An arginine on a target helix sits between the antibody's two chains, hydrogen-bonding to both. It belongs to the N-terminal Ras-GEF domain of Ras guanine nucleotide exchange factor I from Dictyostelium discoideum. All structures and binding effects here are computed, not measured.

Target: LGPQVKAASLNKLVILLTPENNHDLEYTKTFLLMYQSFTTPEILLQKLIQRYHVPQKAGQSVAEWRQRSTHIQLRVLNVLKTWIKDYFSDFSEKLILAIKSLLESMRQTGNMSYAKVISDALNSGL

Starting antibody Fv: VH: QVQLQESGPGLVKPSQTLSLTCSFSGFSLSTIGMTVGWIRQPSGKGLEWLAYIYSSDRKRYNPSLKSRLTISKDTSKNQVSLKITSVTAADTAVYFCARIDSGYFEYWGQGTLVTVSS VL: DIQMTQSTSSLSASVGDRVTITCRASQRVDLLLAWYQQKPGKAVKLLIYYAEHLQSGVPSRFSGSGSGTDYTLTISSLQQEDFATYFCQQQEKLPFTFGQGTKLEIK

The predicted pose of the binder on its target:
């Protein structure tokens, strides 16, 4: 029996993976190597997509919220790119469709450069 | 408002240890995720990242110099220090400290010149 | 290590010109790139982070673009205070590395 991770603990791990203020460039590779010991690709992708849509905190200005969102979104982007590029076998057809849906969301909100990073990674894996 | 200021010895003899201090205001290393680091610039040359330290005391060093570098912090004094052992003329540079956010250097001090000379 | 190359070390321009400064990475950095302005005797100033996002307090005449390995900093209408040296820096991988700099001089 492997260790079980509660949903709240996984949320904290995803926040540490995609921090707004702390960037540990080596942590992503270690996480992606080990995560299937405590969760699944389906659940991890769901949490990353959720993390990408950063809620505005009470009392936070639009400018502060946008800056915080940019940091978190770029972290999610880097995790997704590394995961697709280096661990492509983790992705079922269903998960690839979910990523393509996220790409379209990025384009619709004006994040064309983010979408290009992910689409380039997908193309190299397919 | 965020401000950082470097202080150092100005002149250091070869083989000695260079000690630098970064004093800052407008933020605290007690805040989770805060990061301060050091960059240097030899005269007429480019910028070289040296090290950074997180609020958690986690540290990262440039591998080309890692055996000679020690970074530390004093959270209560709002200070970060860097030591470089066994200095040579190649260590003559302007030394900057900076607050780091997500791998970019958000706010910089004005720099302090350190000359290594006999 | 990721080598950052700014092929132009010095560039002459006049007030009002549109200026483009280029930066190339030896491997993909995928938007993890920043631009800095350095003037003698002054603190270095961050202009652009994540390749295209303007730092607070930086004039809107500055912009960044690029993808993969190739990035540009553009000043749409050069002002007298913009004469400085400009560095790119990759945020993708340790050690963080900088371009050699492009000195922008008044013509």
């Amino acid at each position: 029996l492997g260790p079980q991770v509660k949903a709240a603990s996984l949320n904290k791990l995803v926040i540490l993976l995609t921090p707004e203020n702390n960037h540990d460039l080596e942590y992503t590779k270690t996480f992606l190597l080990m995560y299937q010991s405590f969760t699944t690709p389906e659940i991890l992708l769901q949490k990353l997509i959720q993390r990408y849509h950063v809620p505005q905190k009470a009392g936070q200005s639009v400018a502060e919220w946008r800056q915080r969102s940019t940091h978190i979104q770029l972290r999610v982007l880097n995790v997704l790119k590394t995961w697709i590029k280096d661990y492509f076998s983790d992705f079922s057809e269903k998960l690839i469709l979910a990523i393509k849906s996220l790409l379209e969301s990025m384009r619709q909100t004006g994040n064309m450069s983010y979408a290009k990073v992910i689409s380039d990674a997908l193309n190299s894996g397919l | 408002q965020v401000q950082l200021q470097e202080s150092g010895p100005g002149l250091v003899k070869p083989s000695q240890t260079l000690s630098l201090t970064c004093s800052f205001s407008g933020f605290s290393l007690s805040t989770i995720g805060m990061t301060v680091g050091w960059i240097r610039q030899p005269s007429g040359k480019g910028l070289e990242w040296l090290a950074y330290i997180y609020s958690s005391d986690r540290k990262r060093y440039n591998p080309s110099l890692k055996s000679r570098l020690t970074i530390s912090k004093d959270t209560s004094k709002n200070q970060v220090s860097l030591k470089i052992t066994s200095v040579t003329a190649a260590d003559t540079a302007v030394y900057f400290c900076a607050r780091i956010d997500s791998g970019y250097f958000e706010y910089w001090g004005q720099g302090t010149l350190v000359t290594v000379s006999s | 290590d990721i080598q950052m190359t700014q092929s132009t070390s010095s560039l002459s321009a006049s007030v009002g010109d549109r200026v483009t400064i280029t930066c190339r990475a030896s491997q993909r950095v995928d938007l993890l790139l920043a631009w800095y302005q350095q003037k003698p005797g002054k603190a270095v100033k961050l202009l652009i982070y994540y390749a295209e996002h303007l730092q607070s307090g930086v004039p809107s005449r500055f912009s960044g673009s690029g993808s993969g390995t190739d990035y540009t900093l553009t000043i749409s209408s050069l002002q007298q205070e913009d004469f400085a040296t400009y560095f790119c820096q990759q945020q993708e991988k340790l050690p963080f590395t900088f371009g050699q700099g492009t000195k922008l001089e008044i013509k």

Numbering is sequential along each chain, and numbered residues without a chain label are the target's. Initially, the heavy chain meets Asn22 and Asp24 in a loop, plus His71 and Arg75, while the light chain covers helices bearing Leu74, Lys81 and Val117. Each candidate is built on, and compared with, the best design so far, called the template.

Does heavy-chain p.Tyr104Thr weaken binding? No, predicted binding looks unaffected. The CDR-H3 tyrosine hydrogen-bonds to His71, whereas the shorter threonine finds no lasting partner. New heavy-chain contacts with Asn22, His23 and Glu26 may compensate. The template stays.

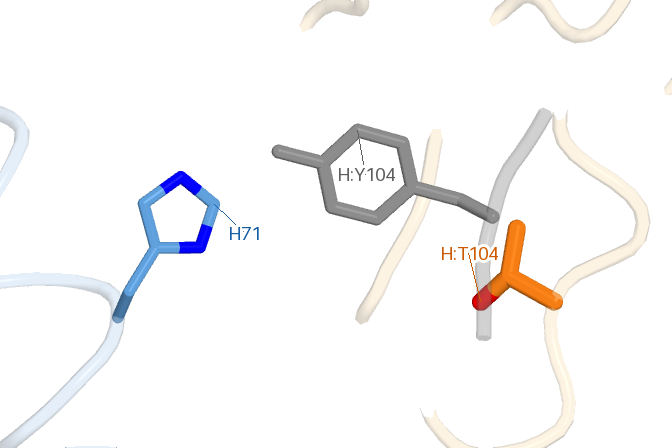
Heavy-chain p.Tyr104Thr, with the old side chain gray, the new one orange and target His71 blue. Dashes in these pictures mark polar contacts in a single prediction; only those that persist from model to model count as bonds in the text.

Is complex formation favoured or disfavoured by light-chain p.Leu31Met/p.His53Tyr/p.Lys93Ser? Strongly disfavoured, by prediction. In the template, the leucine rests against Ser113, Tyr114 and Val117, the histidine hydrogen-bonds to Tyr114, and the lysine grazes Leu25. The candidate cannot be placed reliably on the target, so contacts cannot identify the cause. It is dropped.

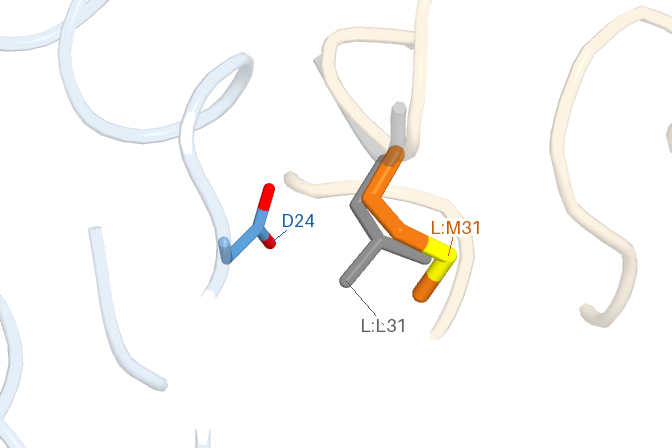
Light-chain p.Leu31Met with target Asp24, the old binder laid onto the new pose.

Is heavy-chain p.Tyr54His/p.Ser102Gln affinity-enhancing, affinity-reducing or neutral? Affinity-enhancing, as modelled. The CDR-H3 glutamine keeps serine's hydrogen bond to Arg75 and reaches further, to His71 and the backbone of Glu20 and Asn21. The CDR-H2 histidine loses most of tyrosine's contact with Asn22. Neither mutation is tested alone, and both enter the template.

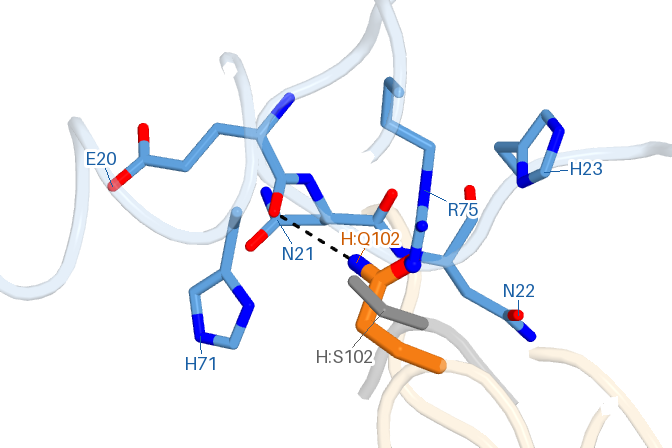
Heavy-chain p.Ser102Gln with target Glu20, Asn21, His71 and Arg75.

How does heavy-chain p.Gln102Ser with light-chain p.Leu32Asn/p.Lys93Arg change affinity? It is predicted to raise it. The restored serine gives up glutamine's backbone bonds but holds Arg75 and meets His23. The asparagine, like the leucine, only skims Asn78, and the arginine has no steady partner. The antibody shifts, letting heavy-chain Tyr52 and heavy-chain His54 hydrogen-bond to Glu26 and Asp24 respectively, which may explain the gain. This becomes the template.

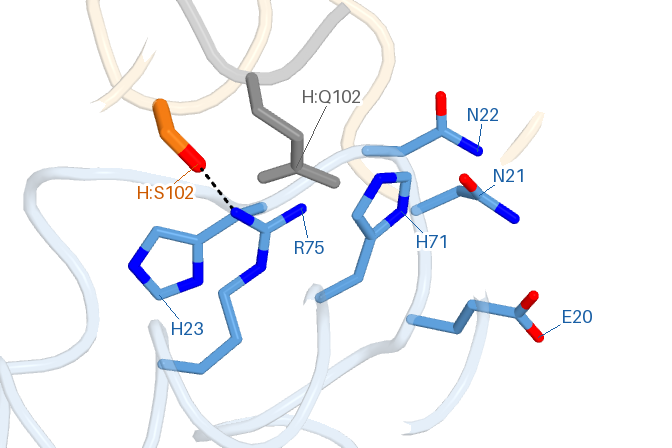
Heavy-chain p.Gln102Ser with target Asn21, His23 and Arg75.

Does heavy-chain p.Arg60Tyr with light-chain p.Asn32Lys enhance binding? No, it greatly reduces predicted binding. Tyrosine cannot replace arginine's salt bridge to Glu26, and neighbouring CDR-H2 bonds to Asp24 and Glu26 also disappear. The lysine hydrogen-bonds to Asn78 but brings positive charge close to Lys81. Either mutation could be costly, and neither is kept.

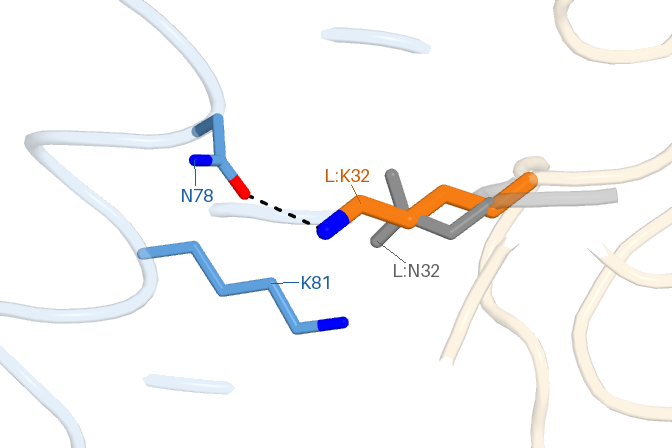
Light-chain p.Asn32Lys with target Asn78 and Lys81.

Does heavy-chain p.Ser102Glu with light-chain p.Asn32Gln weaken binding? Yes, in the prediction it does. The glutamate forms a salt bridge with Arg75, and the glutamine hydrogen-bonds to Asn78 and Lys81. However, heavy-chain Asp101 loses its bond to the Asn22 backbone, so the longer side chains may disturb more than they add. The template stands.

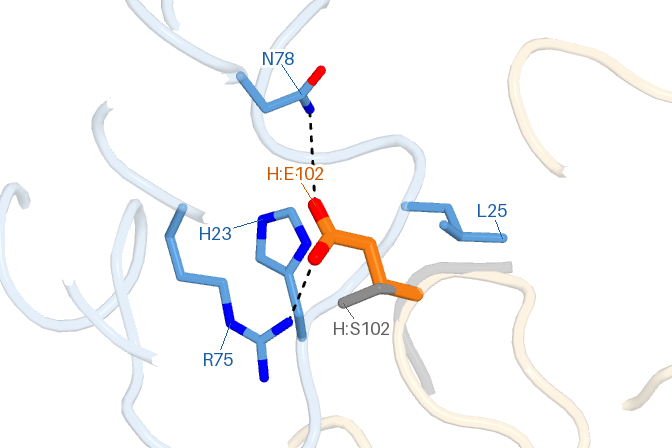
Heavy-chain p.Ser102Glu with target His23, Leu25, Arg75 and Asn78.

Is complex formation favoured or disfavoured by heavy-chain p.Ile32Glu with light-chain p.Glu52Lys/p.Gln91Tyr? Disfavoured, as computed. The CDR-L2 charge reversal removes a hydrogen bond to Ser113, while the other two positions still only brush Asn22 and Leu25. Heavy-chain bonds to Glu26 are also lost, which may contribute. None of these mutations carries forward.

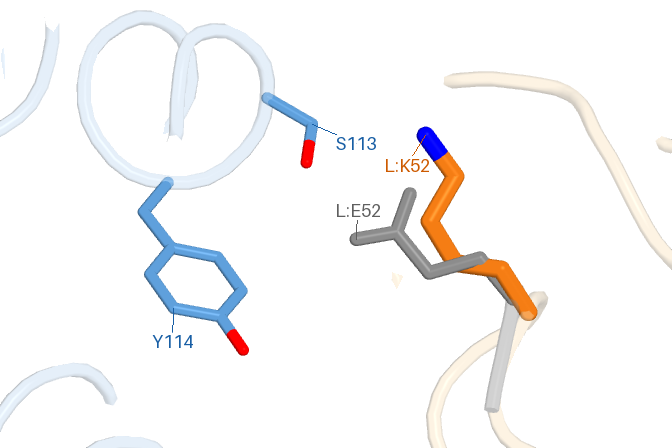
Light-chain p.Glu52Lys with target Ser113 and Tyr114.

Is heavy-chain p.Ser102Asp with light-chain p.Asn32Tyr/p.Arg93Ser affinity-enhancing, affinity-reducing or neutral? Strongly affinity-reducing, by prediction. The aspartate pairs with Arg75 and the tyrosine bonds to Asn78, while light-chain position 93 still lacks a stable contact. Meanwhile, heavy-chain contacts with Asn22, Asp24 and Glu26 break, perhaps because the bulky ring changes how the antibody sits. The candidate is set aside.

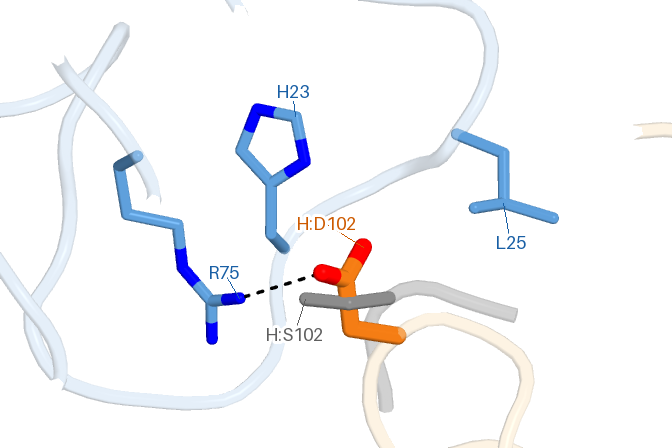
Heavy-chain p.Ser102Asp with target His23, Leu25 and Arg75.

How does heavy-chain p.Ser102Asp alone change affinity? It is expected to lower it slightly, so serine stays. The hydrogen bond to Arg75 becomes a salt bridge, but contacts with Asn22 and Glu26 are lost. Heavy-chain Asp101 already pairs with Arg75, so a second acid may offer little. The previous candidate's larger loss therefore probably involves its light-chain mutations.

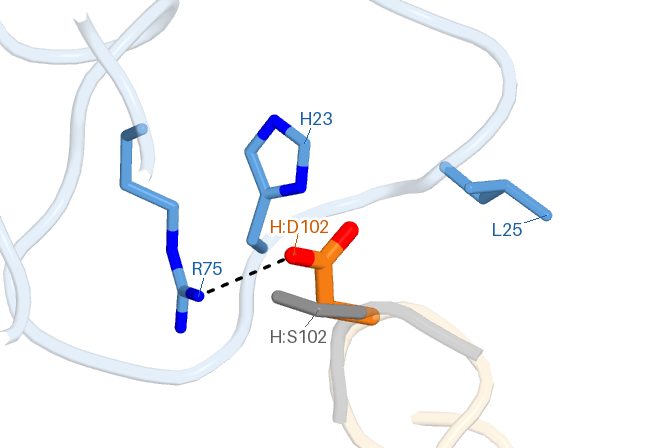
Heavy-chain p.Ser102Asp alone, with target His23, Leu25 and Arg75.

Does light-chain p.Asn32Glu enhance binding? No, it probably reduces predicted binding. Glutamate turns a glancing contact with Lys81 into a salt bridge, but light-chain Glu92 loses its own bridge to that lysine, and packing against His23 and Leu25 loosens. The new acid seems merely to take another's partner. Asparagine stays.

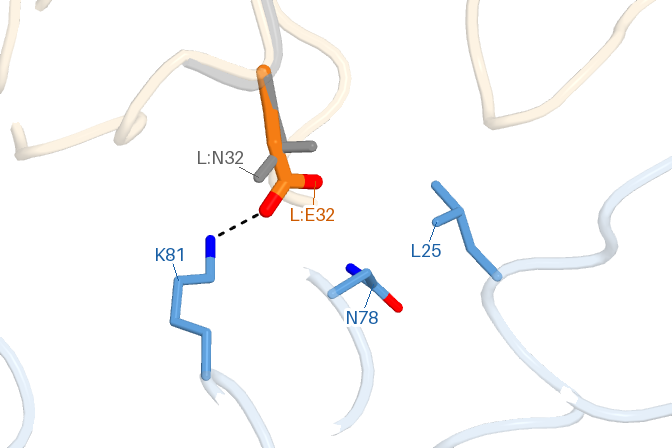
Light-chain p.Asn32Glu with target Leu25, Asn78 and Lys81.

Does heavy-chain p.Ile32Thr/p.Asp101Ser with light-chain p.Tyr49Leu weaken binding? No, modelled binding looks unaffected. The aspartate's salt bridge to Arg75 and the framework tyrosine's hydrogen bond to His71 both go, while the isoleucine has little contact to lose. The antibody resettles, and fresh heavy-chain contacts with Asn22 and Asp24 may offset the losses. The template is unchanged.

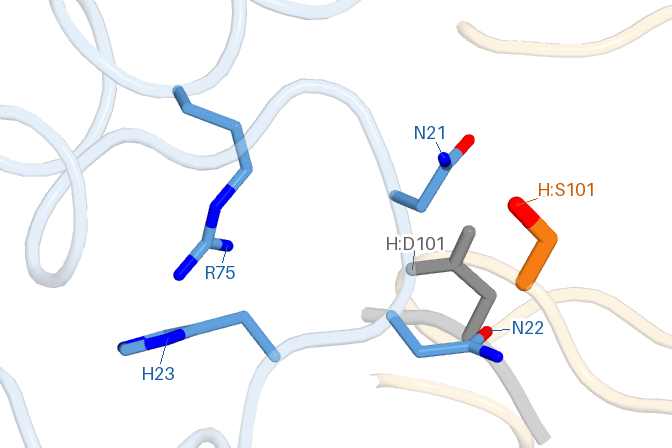
Heavy-chain p.Asp101Ser with target Asn22, His23 and Arg75.

Is complex formation favoured or disfavoured by light-chain p.Gln91Trp? Favoured, in the prediction. The CDR-L3 glutamine hardly reaches Leu25, whereas tryptophan lies against it, taking over from light-chain Phe96. Light-chain Glu92 also gains a salt bridge to Lys85. The broad ring plausibly covers this hydrophobic side chain better than glutamine or the earlier tyrosine can. Tryptophan joins the template.

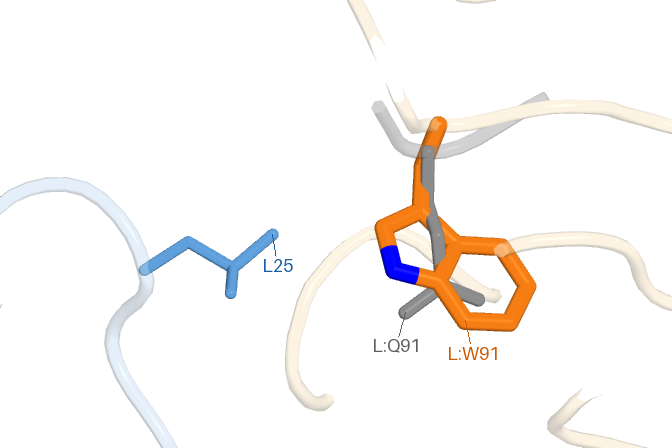
Light-chain p.Gln91Trp with target Leu25.

Is heavy-chain p.His54Thr affinity-enhancing, affinity-reducing or neutral? Neutral, as computed. The smaller threonine loses histidine's hydrogen bond and packing with Asp24, while light-chain Phe96 returns to Leu25. That bond appears dispensable, perhaps because heavy-chain Arg58 also engages Asp24. The template keeps histidine.

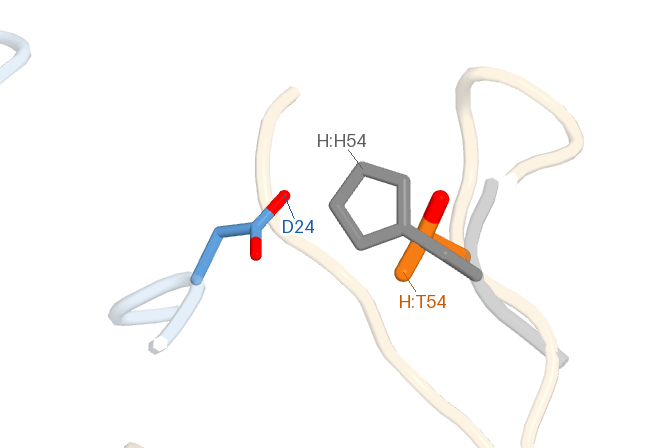
Heavy-chain p.His54Thr with target Asp24.

How does heavy-chain p.Arg58Tyr with light-chain p.Tyr50Met change affinity? It is predicted to lower it, and neither mutation is kept. Methionine preserves the CDR-L2 contact with Leu74, but replacing arginine removes salt bridges to Asp24 and Glu26, and heavy-chain Tyr52 also releases Glu26. The lost charge is the likelier cause, though no candidate isolates it.

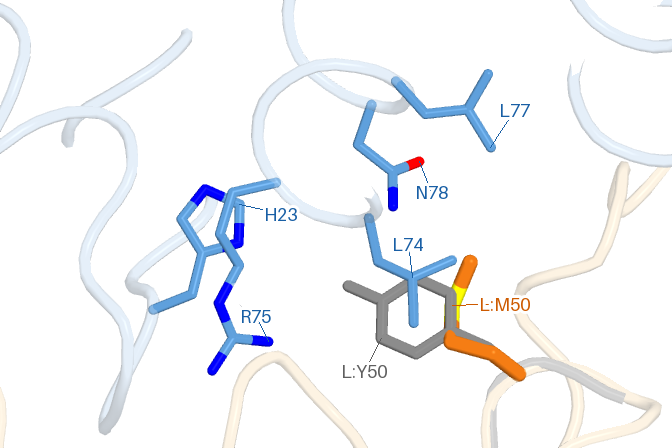
Light-chain p.Tyr50Met with target Leu74, Arg75 and Leu77.

The best design carries heavy-chain p.Tyr54His and light-chain p.Leu32Asn/p.Gln91Trp/p.Lys93Arg, and is predicted to bind far better than the starting antibody.

Final sequence: VH: QVQLQESGPGLVKPSQTLSLTCSFSGFSLSTIGMTVGWIRQPSGKGLEWLAYIHSSDRKRYNPSLKSRLTISKDTSKNQVSLKITSVTAADTAVYFCARIDSGYFEYWGQGTLVTVSS VL: DIQMTQSTSSLSASVGDRVTITCRASQRVDLNLAWYQQKPGKAVKLLIYYAEHLQSGVPSRFSGSGSGTDYTLTISSLQQEDFATYFCQQWERLPFTFGQGTKLEIK

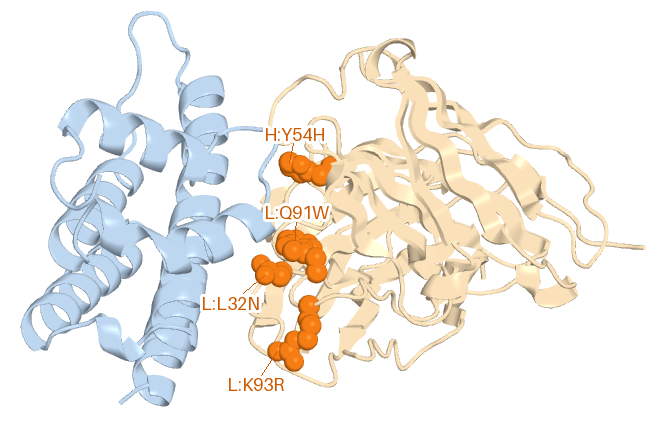
The final complex, with the target pale blue, the binder pale orange and side chains that differ from the start as orange spheres.

The predictions favour a binder that matches this target's charges and covers its hydrophobic spots. Arginines at heavy-chain 58 and 60 face the acidic Asp24 and Glu26, while acids at light-chain 30 and 92 face Lys81 and Lys85. Light-chain Trp91 covers Leu25, light-chain Tyr50 meets Leu74, and light-chain Leu31 meets Val117. Small, neutral, polar residues suit heavy-chain 102 and light-chain 32, whereas heavy-chain 54 and 104 tolerate threonine.

The predictions discourage acids at heavy-chain 102 and, mostly on evidence from combined mutations, enlarging the light-chain asparagine at 32 or replacing either CDR-H2 arginine with tyrosine. An added hydrogen bond or salt bridge is not enough to improve predicted binding, since it often comes at the expense of existing contacts, especially those with Asn22 to Glu26.